The starting design is a 75-residue helical minibinder that lays its second and third helices against a largely helical patch of its target, the UPF0178 protein AF333_07960 from the Aneurinibacillus group. All structures and changes in binding described here are computed, not measured.

Target sequence: MNKNKPEIWVDADACPVKSIILEEAKRCEVLVNYVASYNHRLSLSHPLARSITVDAGYQSADMYIANHIRARDIVITDDYGLACLALGKECLALGTRGKEYTKDTISFLLMDRHISQQAAKAGGKRKGPRPLSNEEIDHFRQKLRKLLCNLEGN

Starting binder: DRKREKFERKQEKFEKKLEKAESKEEAFEIFSFYLKLLENFFEDSDDKSFRKFLKKMFDKFFDKFIKRFEKLEKQ

Modelled complex:
Amino acid sequence: MNKNKPEIWVDADACPVKSIILEEAKRCEVLVNYVASYNHRLSLSHPLARSITVDAGYQSADMYIANHIRARDIVITDDYGLACLALGKECLALGTRGKEYTKDTISFLLMDRHISQQAAKAGGKRKGPRPLSNEEIDHFRQKLRKLLCNLEGN
Amino acid sequence: DRKREKFERKQEKFEKKLEKAESKEEAFEIFSFYLKLLENFFEDSDDKSFRKFLKKMFDKFFDKFIKRFEKLEKQ
Repeated sequence: MNKNKPEIWVDADACPVKSIILEEAKRCEVLVNYVASYNHRLSLSHPLARSITVDAGYQSADMYIANHIRARDIVITDDYGLACLALGKECLALGTRGKEYTKDTISFLLMDRHISQQAAKAGGKRKGPRPLSNEEIDHFRQKLRKLLCNLEGN
Repeated sequence: DRKREKFERKQEKFEKKLEKAESKEEAFEIFSFYLKLLENFFEDSDDKSFRKFLKKMFDKFFDKFIKRFEKLEKQ
């Protein structure tokens, strides 16, 4: 018996795993909402891939997502504020590097950002954001697949 | 404990701002600034007891934020 299906919401500005999200969503027939703050065409053409462009001067992509998510939706974001809001609305929240946000771990994730910056400084010079490694991509895929499989079982 | 009292005073100011927020956007912005405050205090301390205190304070503020955000959604 099918119930209301959860959807995936993606903060698509600078999301490096857009195609991986769609691949996993296809396996479970889950709709993916790619929300961006500027008009750009997704290279991902599929009935399950919905492209939504917001006017950044009027409403941020984060606020658009916050206004439309429902309990059990999955939010893909690296913004801790949006992740916290999603958790408060009983959504699942996952970072683009595979970090699963929970009420128990969100403060530790803030701490991990600090520790990671200190470790990078100690280990050498850091330049802006780096691309995801293959290990990080595989970790993200595995975490998303697990979340989608658990939702299918309800 | 001087760091705890300093943080508590700042958190009370954020809580008052949150109570007066008139839109979801304003509440979200206040929460975003609160997260930056929290991160700064984590950065300044390796003390596990203080970090546990900050986690408890975060949980309190998080609950208030969600309740305020939901109330603003219903208007």

On binder helix 2, Phe28, Phe31 and Leu35 cover the target's stretch from Tyr80 to Leu85, and Phe42 reaches its Ser107 and Met111. On helix 3, Phe58 and Phe62 meet target Cys84, while Phe65 and Phe69 meet target Leu85. Around these hydrophobic contacts, binder Lys24 hydrogen-bonds to target Asn67, and binder Glu39 and Glu73 form salt bridges with target Arg113 and Lys89, respectively.

Trial 1 makes the edit E43G, and predicted binding is improved. Binder Glu43, in the loop between helices 2 and 3, rests against target His114, which the glycine only grazes. Less contact does not explain a gain, though glycine may let the loop turn more comfortably. This design becomes the running best.

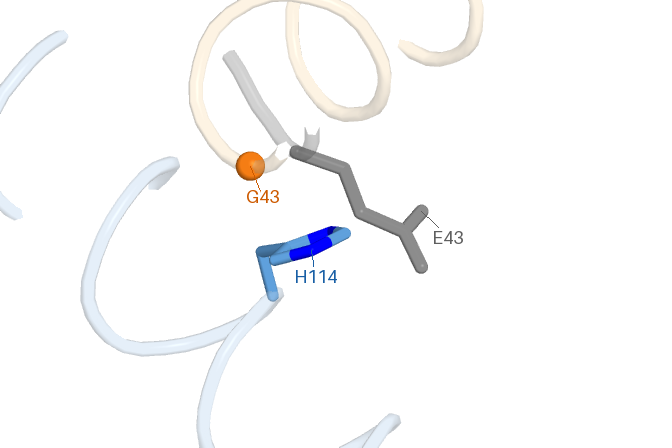
E43G beside target His114, with the old side chain in gray, the new residue in orange and the target in blue. Here and below, any dashes link polar atoms that lie close in one sampled model; the text follows the consensus of the predictions, so the two can differ.

Trial 2, R51M+F69A+E70R, ranks far worse than the running best and is dropped. Beforehand, on helix 3, Arg51 lies against target Met111, Phe69 covers target Met63, Leu85 and Lys89, and Glu70 skims target Gly88. The edited binder cannot be placed reliably, so its contacts are unknown. Trading a large ring for alanine's methyl group is a plausible cause, but the edits cannot be separated.

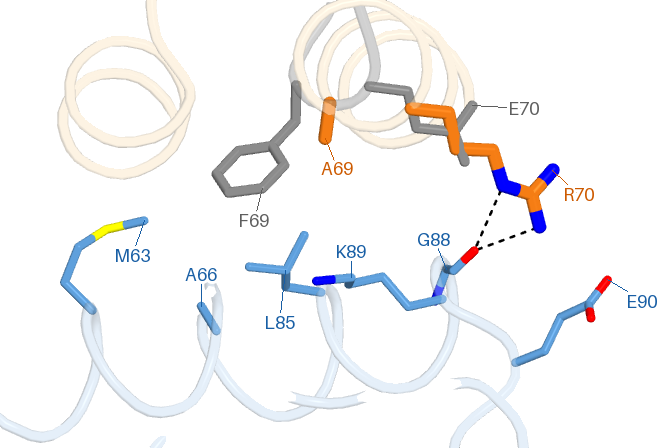
F69A and E70R, with target Met63, Leu85, Gly88 and Lys89.

Trial 3 brings E29R+D46K+E70L, and the modelled interaction gets stronger. Binder positions 29, in helix 2, and 46, in the loop, have no lasting contact with the target before or after. Leu70 settles against target Lys89 as binder Phe69 lets go of it. Lysine's long hydrocarbon stem can suit a leucine, although the binder's more positive charge could also contribute. All three edits are carried forward.

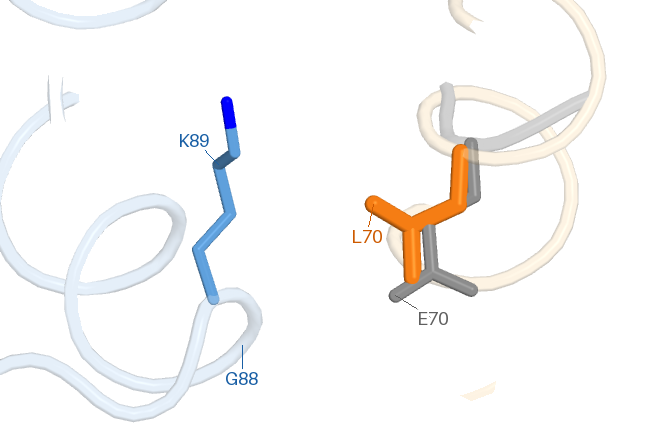
E70L next to target Gly88 and Lys89.

Trial 4 is F62R, which leaves predicted binding essentially unchanged. Like the phenylalanine on helix 3, the arginine touches target Cys84, but it hydrogen-bonds to the backbone of target Lys103 where the ring simply packed. The binder also gains contacts with target Leu110 and His114, while its Asp63 loses a salt bridge to Lys103. The gains and losses may cancel, and Phe62 stays.

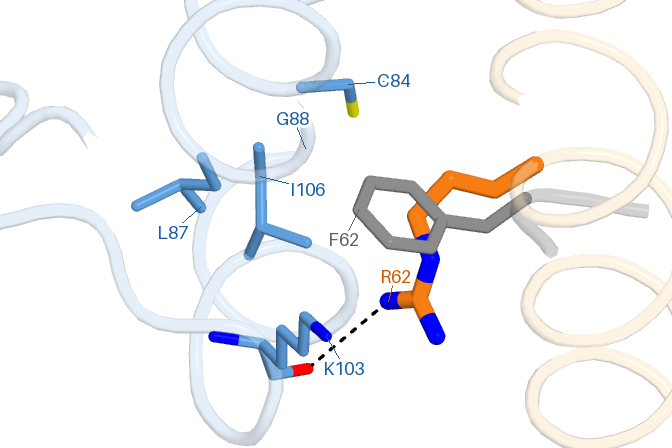
F62R among target Cys84, Leu87, Lys103 and Ile106.

Trial 5, E25K+L35F+F65R, is expected to hurt badly. The original binder residues touch target Met63, Tyr80 and Leu85, respectively, and no trustworthy arrangement emerges for the variant. Reversing a charge, enlarging a packed side chain and putting arginine against a leucine could each be costly. None of the edits is kept.

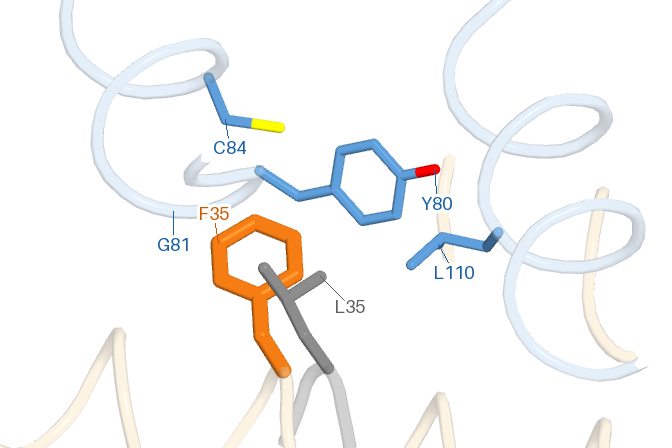
L35F with target Tyr80, Gly81, Cys84 and Leu110.

With F58H+F65I+F69M in trial 6, predicted binding is sharply reduced. Binder position 58 trades target Cys84 and Ile106 for Ser107, Ile65 loses hold of target Leu85, and Met69 keeps Leu85 but gives up Met63. Binder Phe28 loses some of its packing too. Replacing these phenylalanines together probably thins the hydrophobic face of helix 3 too much, and the running best stands.

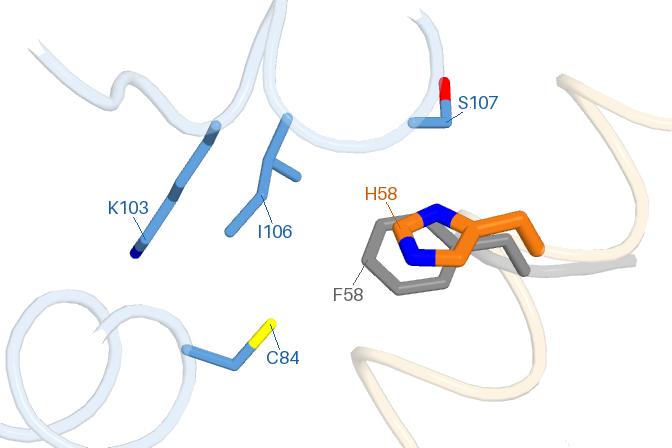
F58H near target Cys84, Lys103, Ile106 and Ser107.

Trial 7 tries D59Y+D63Y+I66L on helix 3, and the modelled interaction gets weaker. Tyr59 hydrogen-bonds to target Ser107 and the backbone of Lys103, and Leu66 adds target Leu85 to the existing Gly88 contact. However, Tyr63 forfeits the aspartate's salt bridge to Lys103, and binder Phe62 leaves that lysine as well. The new hydrogen bonds may not repay those losses. The set is discarded.

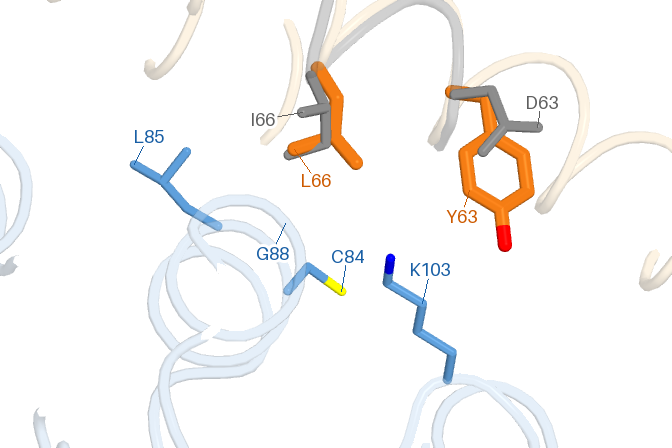
I66L and D63Y, with target Cys84, Leu85, Gly88 and Lys103.

Trial 8, D59N, ranks about level with the running best. Asparagine is close to aspartate in shape and leans on target Lys103 just as it did, suggesting that the negative charge at binder position 59 matters little. Asp59 remains.

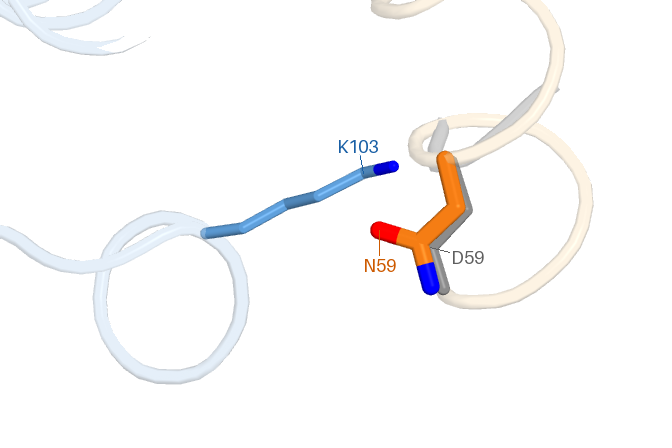
D59N beside target Lys103.

In trial 9, E39Y makes no appreciable difference to predicted binding. On helix 2, Glu39 touches target Leu110 and His114 and pairs with the charge of Arg113. Tyrosine keeps the His114 contact and hydrogen-bonds to target His114 and Gln117. One set of polar interactions seems to stand in for the other, and the edit is not adopted.

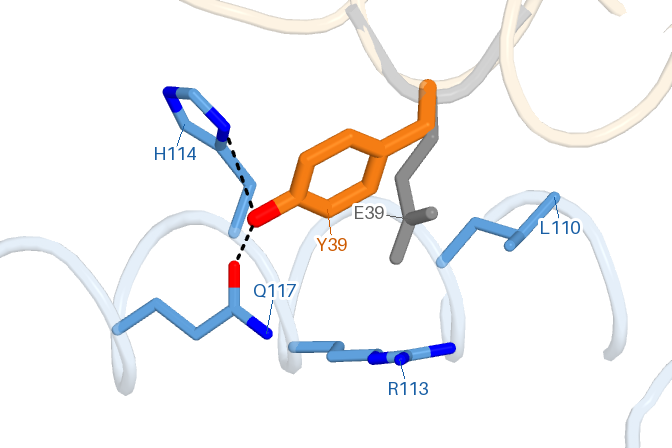
E39Y with target Leu110, Arg113, His114 and Gln117.

Trial 10 combines F28E+E39D+R51D and ranks far worse. In the running best, binder Phe28 nestles among target Asp62, Met63, Gly81, Leu82 and Leu85, while Glu39 pairs with target Arg113 and Arg51 touches target Met111. The variant has no dependable placement. Burying a carboxylate among hydrophobic residues and beside an aspartate is likely unfavorable, but the shorter acidic side chains at 39 and 51 may share the blame. All are dropped.

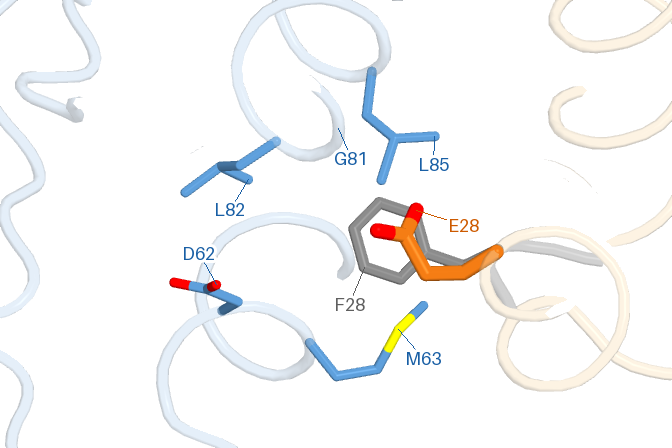
F28E among target Asp62, Met63, Gly81, Leu82 and Leu85.

Trial 11, F33E+D59N+F69Y, is expected neither to help nor to hurt. Binder position 33, on helix 2, stays clear of the target, Asn59 only brushes target Lys103, and Tyr69 covers target Met63 and Leu85 as phenylalanine did. Binder Lys24 picks up Met63, while Glu39 loses target His114. The added hydroxyl appears to be tolerated, but the running best is not replaced.

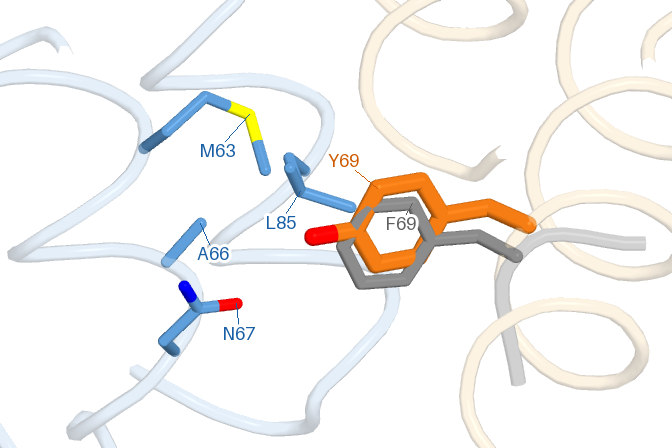
F69Y with target Met63, Ala66, Asn67 and Leu85.

Under R51K+F58A+F62L in trial 12, the modelled interaction gets much weaker. Each edit shrinks a side chain on helix 3. Lys51 hardly reaches target Met111, Ala58 loses target Cys84 and Ile106, and Leu62 retains only a faint touch on Cys84. The combined loss of packing is the likely cause, and the edits are set aside.

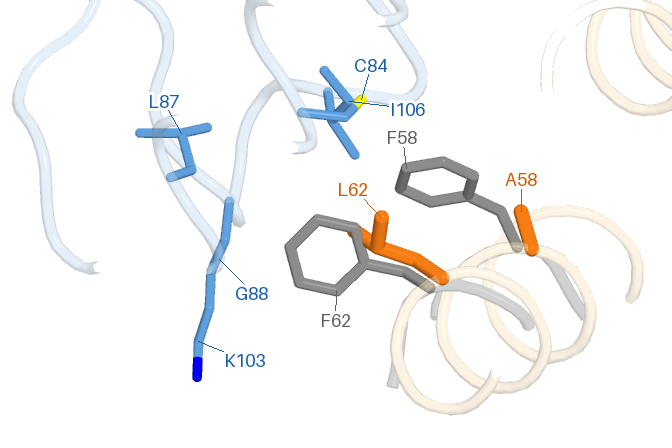
F62L and F58A near target Cys84, Leu87, Lys103 and Ile106.

Trial 13 makes F31T+F58W+L70A, and predicted binding is greatly reduced. Trp58 preserves the contacts with target Cys84 and Ile106 and adds a hydrogen bond to the Lys103 backbone. Meanwhile, Thr31 loses target Gly81 and Cys84, and Ala70 loses target Lys89. The smaller side chains are the natural suspects, though tryptophan is not tested alone. Nothing is carried forward.

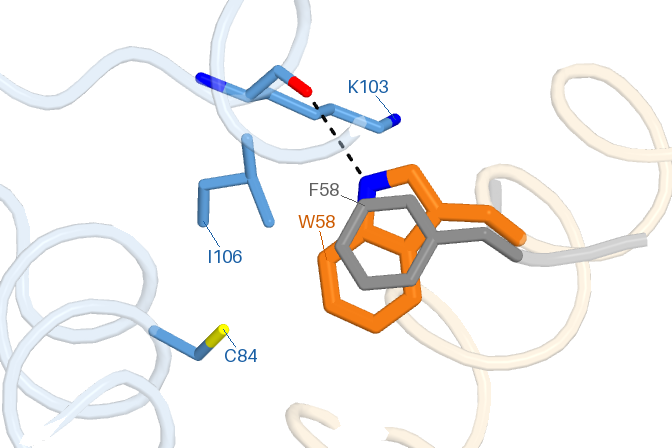
F58W beside target Cys84, Lys103 and Ile106.

Trial 14, K3L+Q11T+F69Y, ranks better and becomes the running best. Binder positions 3 and 11, on helix 1, have no stable target contact in either form, and Tyr69 keeps target Met63 and Leu85. Elsewhere, binder Lys24, Leu35 and Arg51 gain target Met63, Leu110 and Phe108, respectively, while Lys55 leaves target Ser107 and Asp63 loses its salt bridge. Since F69Y brings no net gain with different partners in trial 11, the helix 1 edits may help indirectly, but the contacts do not settle the cause.

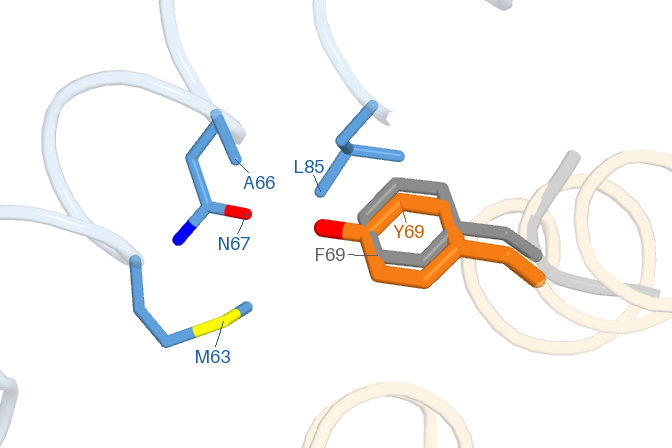
F69Y alongside target Met63, Ala66, Asn67 and Leu85.

Trial 15 is F31Y, which is expected to hurt a great deal. Binder Phe31 sits against target Cys84, whereas the tyrosine meets target Gly81 and hydrogen-bonds to its backbone. The whole binder shifts, and despite some new contacts elsewhere, its Phe28 loses target Gly81 and Leu82. There seems to be no room for a hydroxyl here without disturbing the neighboring packing. Phe31 is retained.

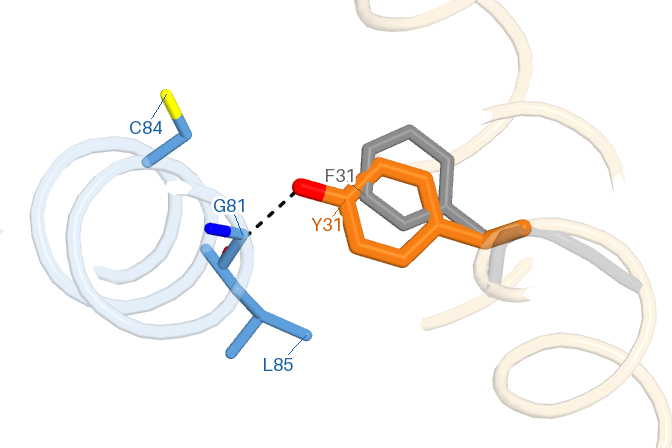
F31Y with target Gly81, Cys84 and Leu85, the old binder overlaid on the new pose.

Trial 16 introduces D44Y+Y69W+E73N, and the modelled interaction gets far weaker. Trp69 adds target Ala66 to Met63 and Leu85, but Asn73 gives up the salt bridge to target Lys89, and loop position 44 loses its glancing touch on target His114. The binder's hydrogen bond to target Asn67 and some packing on Leu110 also disappear. The missing charge pair, the bulkier ring or both could be responsible, and the edits are rejected.

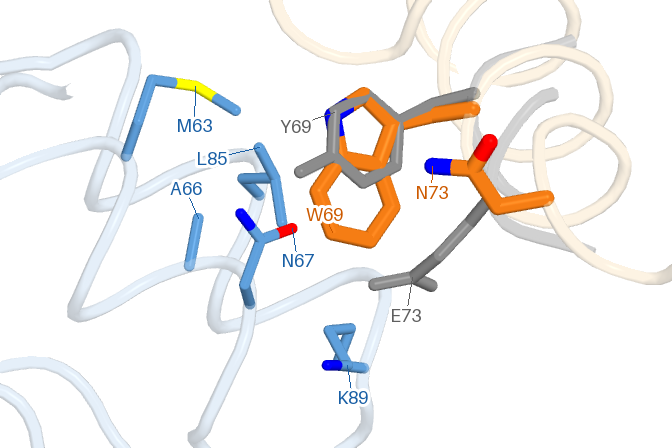
Y69W and E73N, with target Met63, Ala66, Asn67, Leu85 and Lys89.

The best design overall comes from trial 14 and carries K3L+Q11T+E29R+E43G+D46K+F69Y+E70L. It ranks far better than the start, and its interface is predicted with confidence.

Final binder: DRLREKFERKTEKFEKKLEKAESKEEAFRIFSFYLKLLENFFGDSKDKSFRKFLKKMFDKFFDKFIKRYLKLEKQ

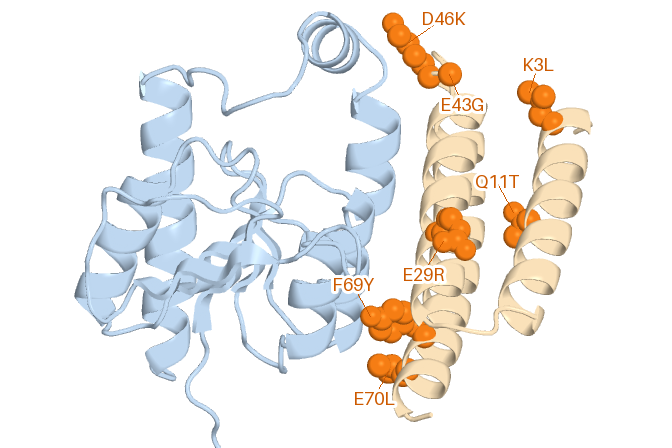
The final complex, with the target in pale blue, the binder in pale orange and side chains that differ from the start as orange spheres.

Against this target, the predictions favor a broad aromatic face spread across two helices. Binder Phe28 fits among target Met63, Gly81, Leu82 and Leu85, binder Phe31, Phe58 and Phe62 gather around target Cys84, and binder Phe65 and Tyr69 cover Leu85. The cleanest evidence is at position 31, where phenylalanine is strongly preferred to tyrosine. Large rings also appear to be wanted at 28, 58, 65 and 69, although that rests on combined edits. Position 69 accepts phenylalanine or tyrosine, and position 62 tolerates arginine.

Around that face, the favored design has glycine at loop position 43, Leu70 and Glu73 against the stem and charge of target Lys89, and Lys24 hydrogen-bonded to target Asn67. Its Leu35 and Leu38 cover target Leu110, and its Arg51 lies along target Phe108 and Met111 while pairing with Asp112. There is some freedom at binder position 39, which takes glutamate or tyrosine, and at 59, which takes aspartate or asparagine.

The predictions argue against shrinking the central rings, placing charges at 28 or 65, and, more tentatively, combining a bulkier ring at 69 with the loss of Glu73. They also give little reason to chase hydrogen bonds at the expense of existing packing or salt bridges, since the variants that make that trade at best break even.